Designing a minibinder for a lophotrochozoan ADP-ribosylglycohydrolase

Target, ADP-ribosylglycohydrolase from Lophotrochozoa: MRATIYGNCIGDAIGLLSEFMSKEMAHEEYGKKAGKMEYKHKLEDVHRLRWKNGDWTDDSDQMILIMDSIVDCGGEVDPVDYAKKLRFWVENGFPELGDAGGIGLGQTTHRVVRCTNFTTDPFASSSAIWERSNRHAAPNGAVMRTSVVGTHRYQSLEAVKKNAMDFCKVTHFSPKCQASTIAVSTAVALMLQRPERLIKKSGAYDVQKLIGEAYDQAKTVFEGDDESRQAEQEELHKVLFCKNIDEHELADDPKIGYTYKTLGAGFWALQQTDFRKALETIILEGGDADTNGAVAGALLGCKLGLKGLPRSWLKDLVHKEWLDKKIERYFNVINGSNVKESSLVEEGATGPAEQ

Starting binder: SDRQLRLALHVLRLLLRNGNFNRVIELLIAYFKREPDIEVIKEILIEFLKFARKYKGKEIDEEDIEEFEEEVEEFAEEHGIDIEEIMEEVKKR

Folding the sequences together gives this model.
Amino acid sequence: MRATIYGNCIGDAIGLLSEFMSKEMAHEEYGKKAGKMEYKHKLEDVHRLRWKNGDWTDDSDQMILIMDSIVDCGGEVDPVDYAKKLRFWVENGFPELGDAGGIGLGQTTHRVVRCTNFTTDPFASSSAIWERSNRHAAPNGAVMRTSVVGTHRYQSLEAVKKNAMDFCKVTHFSPKCQASTIAVSTAVALMLQRPERLIKKSGAYDVQKLIGEAYDQAKTVFEGDDESRQAEQEELHKVLFCKNIDEHELADDPKIGYTYKTLGAGFWALQQTDFRKALETIILEGGDADTNGAVAGALLGCKLGLKGLPRSWLKDLVHKEWLDKKIERYFNVINGSNVKESSLVEEGATGPAEQ
Amino acid sequence: SDRQLRLALHVLRLLLRNGNFNRVIELLIAYFKREPDIEVIKEILIEFLKFARKYKGKEIDEEDIEEFEEEVEEFAEEHGIDIEEIMEEVKKR
Repeated sequence: MRATIYGNCIGDAIGLLSEFMSKEMAHEEYGKKAGKMEYKHKLEDVHRLRWKNGDWTDDSDQMILIMDSIVDCGGEVDPVDYAKKLRFWVENGFPELGDAGGIGLGQTTHRVVRCTNFTTDPFASSSAIWERSNRHAAPNGAVMRTSVVGTHRYQSLEAVKKNAMDFCKVTHFSPKCQASTIAVSTAVALMLQRPERLIKKSGAYDVQKLIGEAYDQAKTVFEGDDESRQAEQEELHKVLFCKNIDEHELADDPKIGYTYKTLGAGFWALQQTDFRKALETIILEGGDADTNGAVAGALLGCKLGLKGLPRSWLKDLVHKEWLDKKIERYFNVINGSNVKESSLVEEGATGPAEQ
Repeated sequence: SDRQLRLALHVLRLLLRNGNFNRVIELLIAYFKREPDIEVIKEILIEFLKFARKYKGKEIDEEDIEEFEEEVEEFAEEHGIDIEEIMEEVKKR
């Protein structure tokens, strides 16, 4: 559980190094630092100067707001409470960190938060914005924040699926966005369960079966005639099972913010064995590297555990002590929820990914 | 440096092409704080408004362009930049 949340924040913070760079620009700036990248190597251009070294961006801030909403709702999911917290964050940021407002906000979230009824009916608000795009917009602003949902009631894939869809629909109504959040949160939940069918004789995860079960949950959101559903399911399958990061074209302008690019980066990283190497590969691809890094860091962090995280990337998070407190409050609340559901399967659920 | 300038222009053009106008405004504010030459800022605003209008109703939603134009106007007023001059220059080009 901890490695998922820390991995998300680390991937966000280290991914900021190359956010919005072309692949060529990322190699010019960071190619010689491969194997030894640190937060202090961040180029101090106008964009990156807005964050201190070791700070994460809106991606992880919005994930932390999910944790805060679950805490404040006593372990329950309330999309309206999350909507209220998200609007407050847009206006104020985290005031205890000295923020004057949320920065780095994506365009879809910006539009949805400004809807008159956002804090009373966020699903209608996000649906209306999606309809205005002629049902074409599928940005990564939901998948970037929802990995933590896989830690909440992770013994029930039905609960994980519902909650991922709910937190996604607060701002992102597209079925592609919802499928992305389900795939990521289901993969996290399955790794926390550690079911025997997904564990090889070596004790390592059977990653191909894991991806297959994440796909099986995510594909269920697509509706319409059989031809349309099959086309959507085939695209999702291709993205989740892709083994070559180059095929995702992560820096391809203008589509760098497409949710399936981020999903592809995350599931590519899940197939890797070294956290630093995987995240540095994503940095060197450029594009939406902080968001791609956030999802990659969450998935690969969950697989490898805390010991798999580079010590300096964890230690040098600028707000680590504040984040530690947020995580402890979150765990104290969700342990009651997980205990109720885990009373049937305790050994499969508790601790091996954390230790 | 020339490398940092090339990156800054790349980032701004990328965000404009993606219709991410709220981030463009954030970057313009950050740029103005570092480089407060009003004439340079005016030329940047003119070029970005021309860019946004070029794609109006084609690749970018008309409402998004209208919102961007309003945010540019608010930025100009807040920083003492002549809005009428900018809008007249955009109409000419």

All structures and binding outcomes here are computed predictions, untested by experiment.

1. Problem: Binder L7, in helix 1, rests against target M21 and D45, while loop residue D61 grazes target R132. Do L7R and D61Q compromise predicted binding relative to the starting design? Solution: Yes, severely. The mutant cannot be placed reliably, so contacts offer no explanation. The starting design remains the current lead.

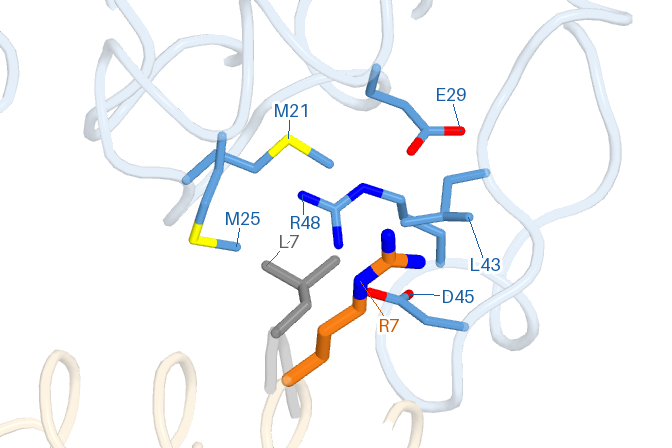
Binder L7R near target M21, L43 and D45, with the old side chain gray, the new one orange and target residues blue. Each close-up shows one of several predicted models, with close polar atoms joined by dashes; a bond that most other predictions lack is treated as absent in the text.

2. Problem: Binder V11 (helix 1) touches target F20. Binder N22 (helix 2) hydrogen-bonds to target L105 and Q107 and contacts H110. With V11T and N22H, should we expect improvement? Solution: No, expect no meaningful change. T11, similar to valine in shape, still meets F20. H22 keeps its backbone bond to Q107 and trades the L105 bond for packing. Neither change is kept.

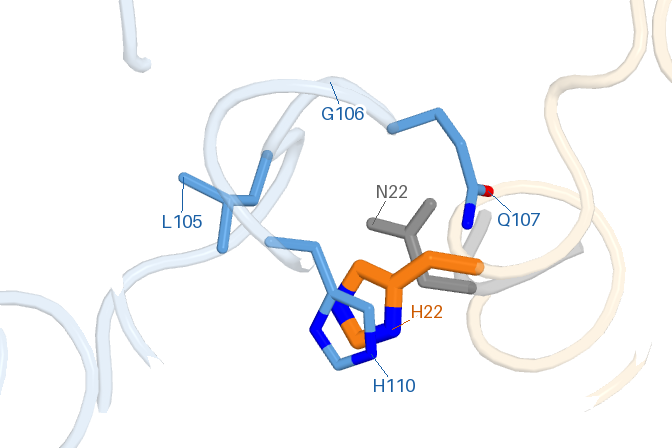
Binder N22H with target L105, Q107 and H110.

3. Problem: In binder helix 1, L7 contacts target M21 and D45, and L14 contacts target F20, D253 and I256. Should L7R and L14V go into affinity maturation? Solution: Yes; they seem to boost predicted binding and enter the current lead. R7 lies against L43 and D45, and V14 touches only F20. Binder Q4 and N18 gain bonds to target backbone, while R3 and R6 lose salt bridges, suggesting that the helix resettles. Since R7 is tolerated here, suspicion for mutant 1 shifts toward D61Q.

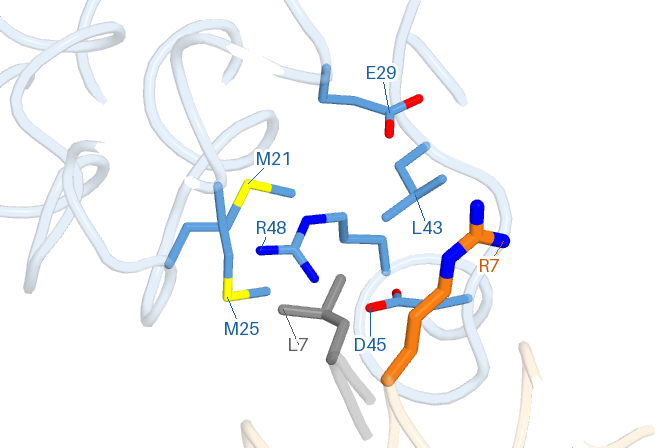
Binder L7R with target M21, L43 and D45.

4. Problem: Binder Q4 (helix 1) hydrogen-bonds to target E44's backbone, and the backbone of binder F21 (helix 2) bonds to target Q107. Would Q4L and F21M make the binder better? Solution: Probably not; the prediction is much worse. L4 contacts target L43 and D45 but has no polar side chain to bond with, and M21 scarcely reaches Q107. Either loss could matter, and both changes are dropped.

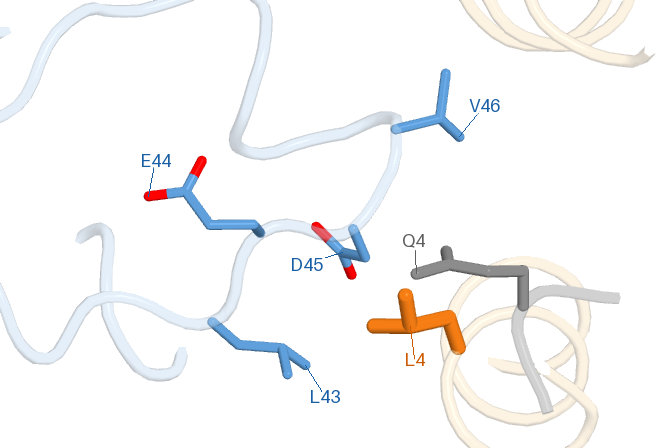
Binder Q4L beside target L43, E44 and D45.

5. Problem: Binder N22 contacts target L105, Q107 and H110, while D64, in helix 4, forms a salt bridge with target R111. Do N22H and D64Q compromise predicted binding? Solution: No, they improve it, and both join the current lead. H22 retains Q107 and H110. Q64 gives up the salt bridge but stays against R111 and hydrogen-bonds to Q107. N22H made little difference alongside V11T, so the longer, neutral Q64 may be responsible, though it is never tested alone.

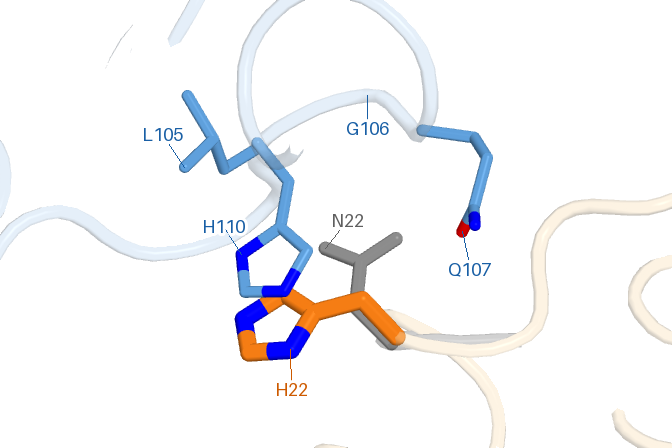
Binder N22H beside target Q107 and H110.

6. Problem: Binder R17 (helix 1) forms a salt bridge with target D253, and binder D61 now forms one with target R111. If we introduce R17H and D61N, should we expect improvement? Solution: No, expect a decline. H17 still hydrogen-bonds to D253, but N61 only brushes target R132, and binder Q64 loses its contacts. Weaker charge pairing is a plausible cause. The current lead stands.

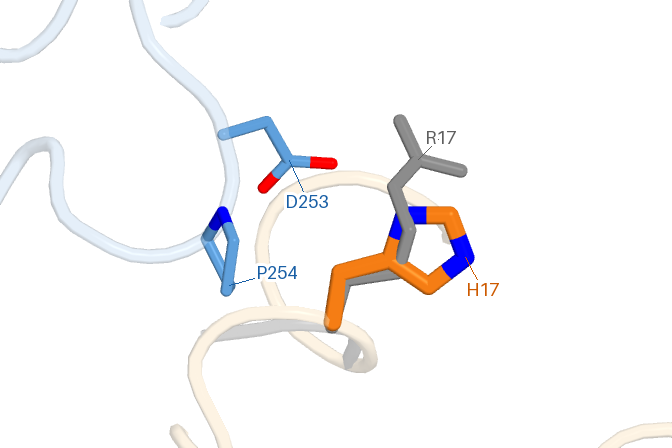
Binder R17H with target D253 and P254.

7. Problem: Binder R17 pairs with target D253, and E67 (helix 4) with target R111. Should R17A and E67F go into affinity maturation? Solution: No; they seem to undermine predicted binding badly. A17 touches target P254 instead, and F67 finds no stable partner. Nonpolar side chains cannot replace these salt bridges, which probably explains the drop.

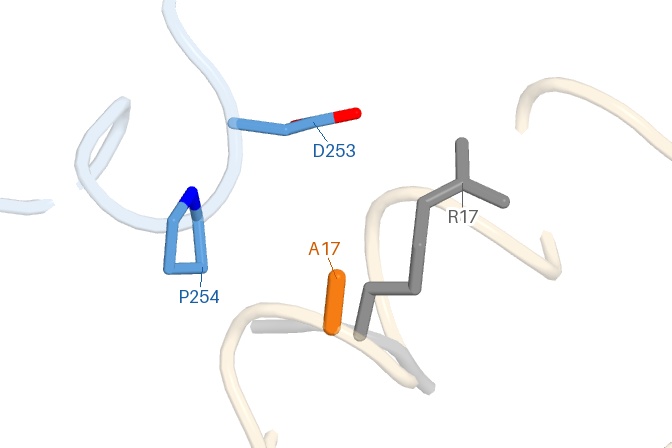
Binder R17A with target D253 and P254.

8. Problem: In binder helix 2, R23 pairs with target E19 and lies against F20, G104 and L105, close to the like-charged R50. Binder E26 pairs with that R50 and bonds to G104's backbone. Would R23K and E26S make the binder better? Solution: Probably not; the model looks far worse, so neither is kept. K23 retains only L105, and S26 offers R50 just a hydrogen bond. Lysine preserves charge but lacks arginine's broad bonding group, and serine is short and neutral, so both may fit poorly.

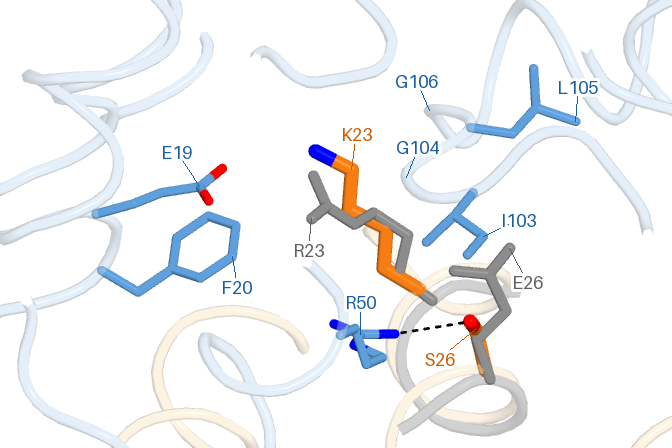
Binder R23K and E26S near target E19, R50, G104 and L105.

9. Problem: Binder R23 pairs with target E19, and binder D61 with target R111. Do R23K and D61N compromise predicted binding? Solution: Yes, heavily, and both are dropped. K23 touches target G104 and L105 but again misses E19. N61 has no lasting contact, and binder Q64 disengages, as in mutant 6. That repetition suggests D61 helps hold the start of helix 4 against the target.

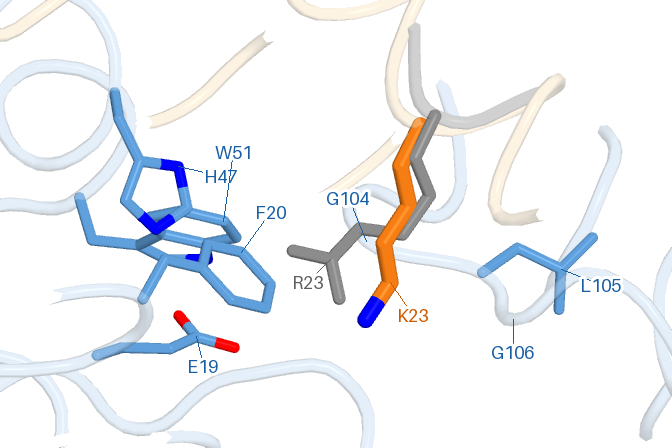
Binder R23K near target E19, G104 and L105.

10. Problem: Binder V14 sits on target F20, and binder Q64 contacts target Q107 and R111. With V14W and Q64E, should we expect improvement? Solution: No, expect a steep decline. No dependable pose emerges. Tryptophan may crowd the site, or glutamate may suit Q107 poorly, but there are no contacts to settle it. The current lead stays.

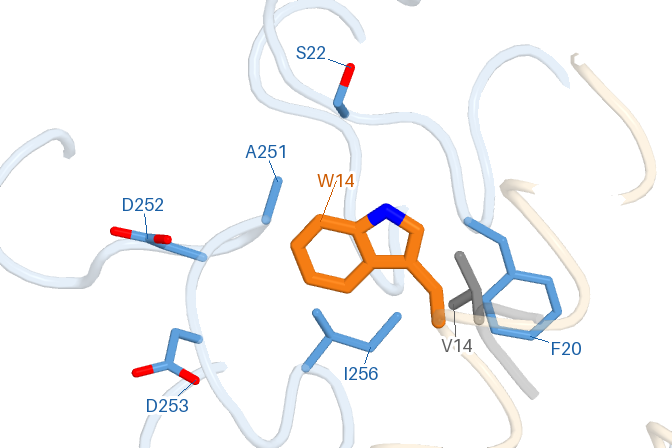
Binder V14W near target F20, D253 and I256.

11. Problem: Binder V14 touches target F20, and binder F21 bonds through its backbone to target Q107. Should V14I and F21L go into affinity maturation? Solution: No; predicted binding falls sharply. The mutant has no convincing placement, leaving the cause unclear. The starting design accommodated leucine at 14, so added size there is a doubtful explanation; losing F21's ring may matter more.

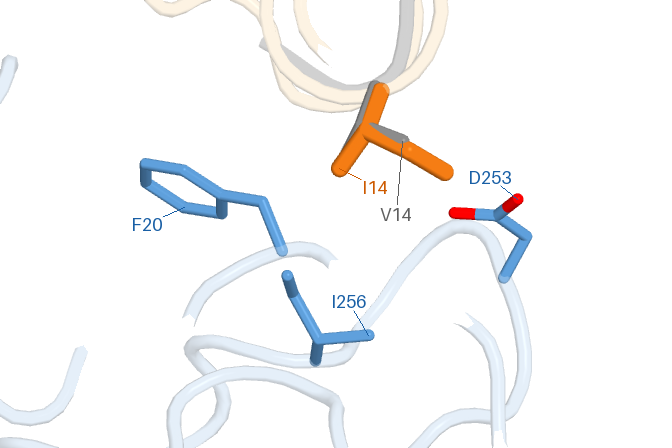
Binder V14I with target F20, D253 and I256.

12. Problem: Binder V14 contacts target F20, while E71 (helix 4) skims target H110. Would V14N and E71T make the binder better? Solution: Probably not; the prediction is far worse, and neither is kept. The binding position is again uncertain. Polar asparagine could be a poor neighbor for F20's ring, but E71T cannot be excluded.

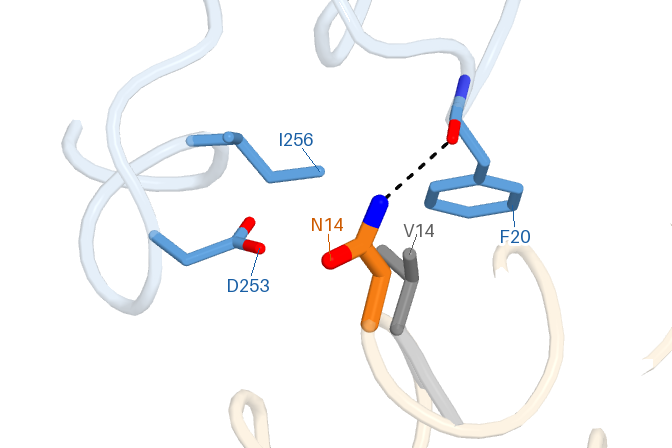
Binder V14N with target F20, D253 and I256.

13. Problem: Binder F21 makes its backbone bond to target Q107, and E63 (helix 4) forms a salt bridge with target R132. Do F21M and E63D compromise predicted binding? Solution: Yes, greatly, so both are dropped. M21 keeps the bond, but D63 loses steady contact, presumably because aspartate is too short. F21M also appears in mutant 4, so it may share the blame.

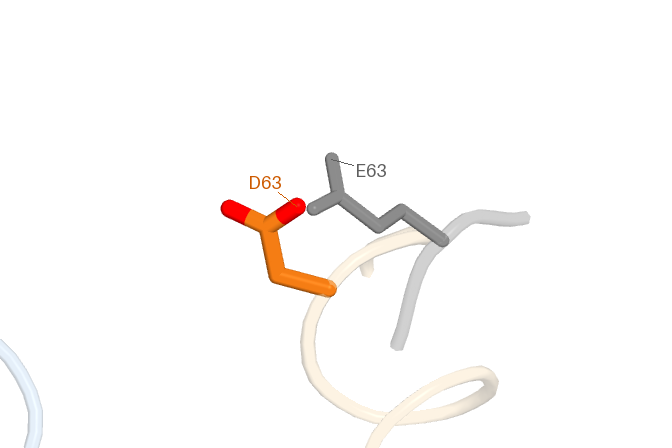
Binder E63D, with the old binder laid onto the new pose and no target residue close enough to draw.

14. Problem: In binder helix 2, L27 covers target V46 and H47, and Y31 also meets V46. If we introduce L27Q and Y31N, should we expect improvement? Solution: No, expect a large decline. Q27 keeps only H47, N31 still touches V46, and helix 1 loses some packing. Polar amides probably cover this nonpolar spot poorly. The current lead is unchanged.

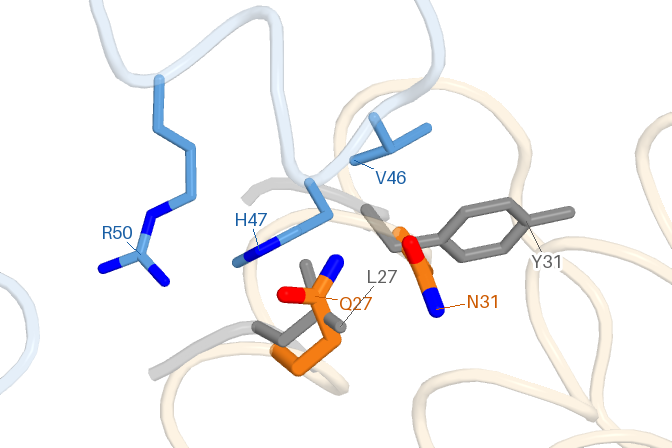
Binder L27Q and Y31N with target V46, H47 and R50.

15. Problem: Binder loop residue N20 lightly touches target Q107, and V24 (helix 2) has no consistent target contact. Should N20E and V24A go into affinity maturation? Solution: Yes; they seem to boost predicted binding, and the mutant becomes the current lead. E20 hydrogen-bonds to Q107's backbone, while A24 still makes no steady contact. Binder R23 switches from target E19 to D58 and no longer crowds target R50. The new bond and reduced repulsion may both help, but neither change is isolated.

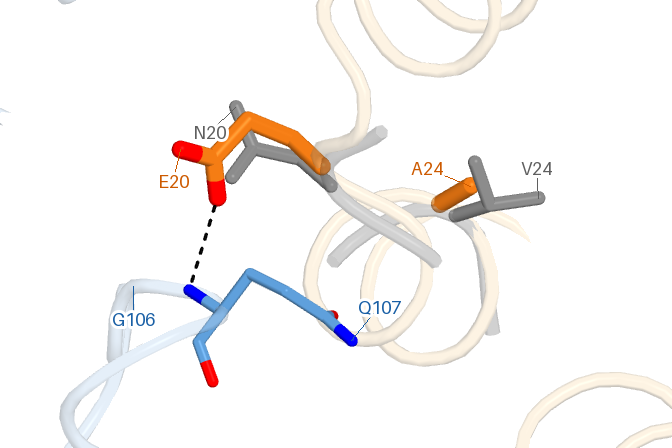
Binder N20E and V24A near target G106 and Q107.

16. Problem: Binder F21 bonds to and rests against target Q107. Binder R23 pairs with target D58, bonds to G104's backbone and lies along L105 and G106. Would F21W and R23V make the binder better? Solution: Probably not; the model looks much worse, and both are dropped. W21 keeps the backbone bond, but V23 hardly reaches the target. Losing arginine's length and charge is a likely cause, although tryptophan may contribute.

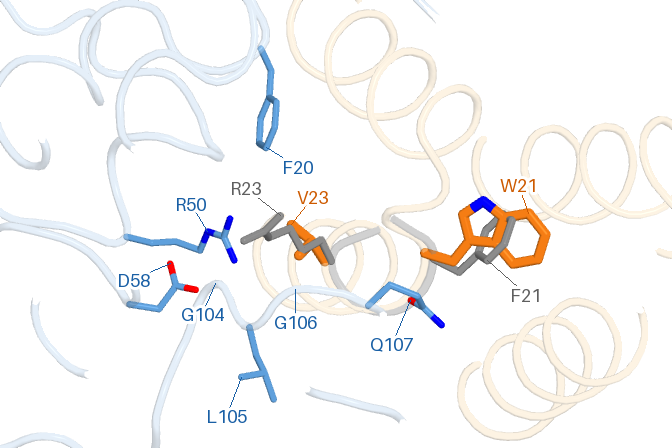
Binder F21W and R23V near target D58, G104 and Q107.

The best design is mutant 15, carrying L7R, L14V, N20E, N22H, V24A and D64Q. It is predicted to bind far better than the start, with a confidently modelled interface.

Final binder: SDRQLRRALHVLRVLLRNGEFHRAIELLIAYFKREPDIEVIKEILIEFLKFARKYKGKEIDEEQIEEFEEEVEEFAEEHGIDIEEIMEEVKKR

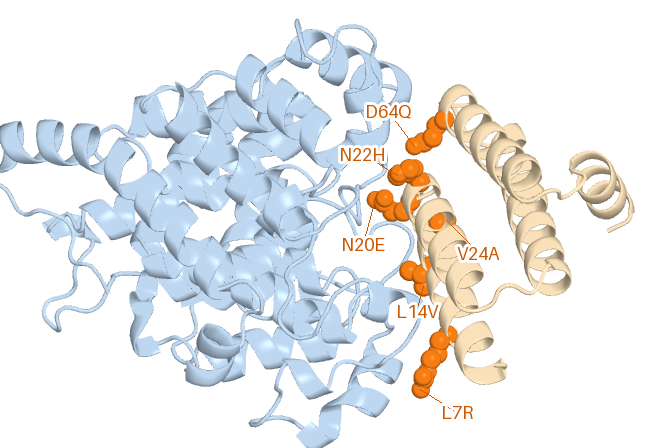
The final complex, with the target pale blue, the binder pale orange and side chains that differ from the start as orange spheres.

The predictions favor nonpolar cover for target F20, from binder V11, V14 and L15, and for target V46, from binder L27 and Y31. Around target Q107 they favor binder E20, F21, H22 and Q64, which combine hydrogen bonds with packing. At the edge of helix 1, binder Q4 bonds to target backbone and R7 lies against target L43 and D45.

They also favor complementary charges with enough reach: binder R17 for target D253, R23 for D58, E26 for R50, D61 and E67 for R111, and E63 for R132. Mutants that shorten or neutralize these side chains, swap R23 for lysine, replace F21, or put polar residues at binder positions 14, 27 or 31 are all predicted to bind worse. Such changes look best avoided, though each is tested in a pair, so its individual cost remains an inference.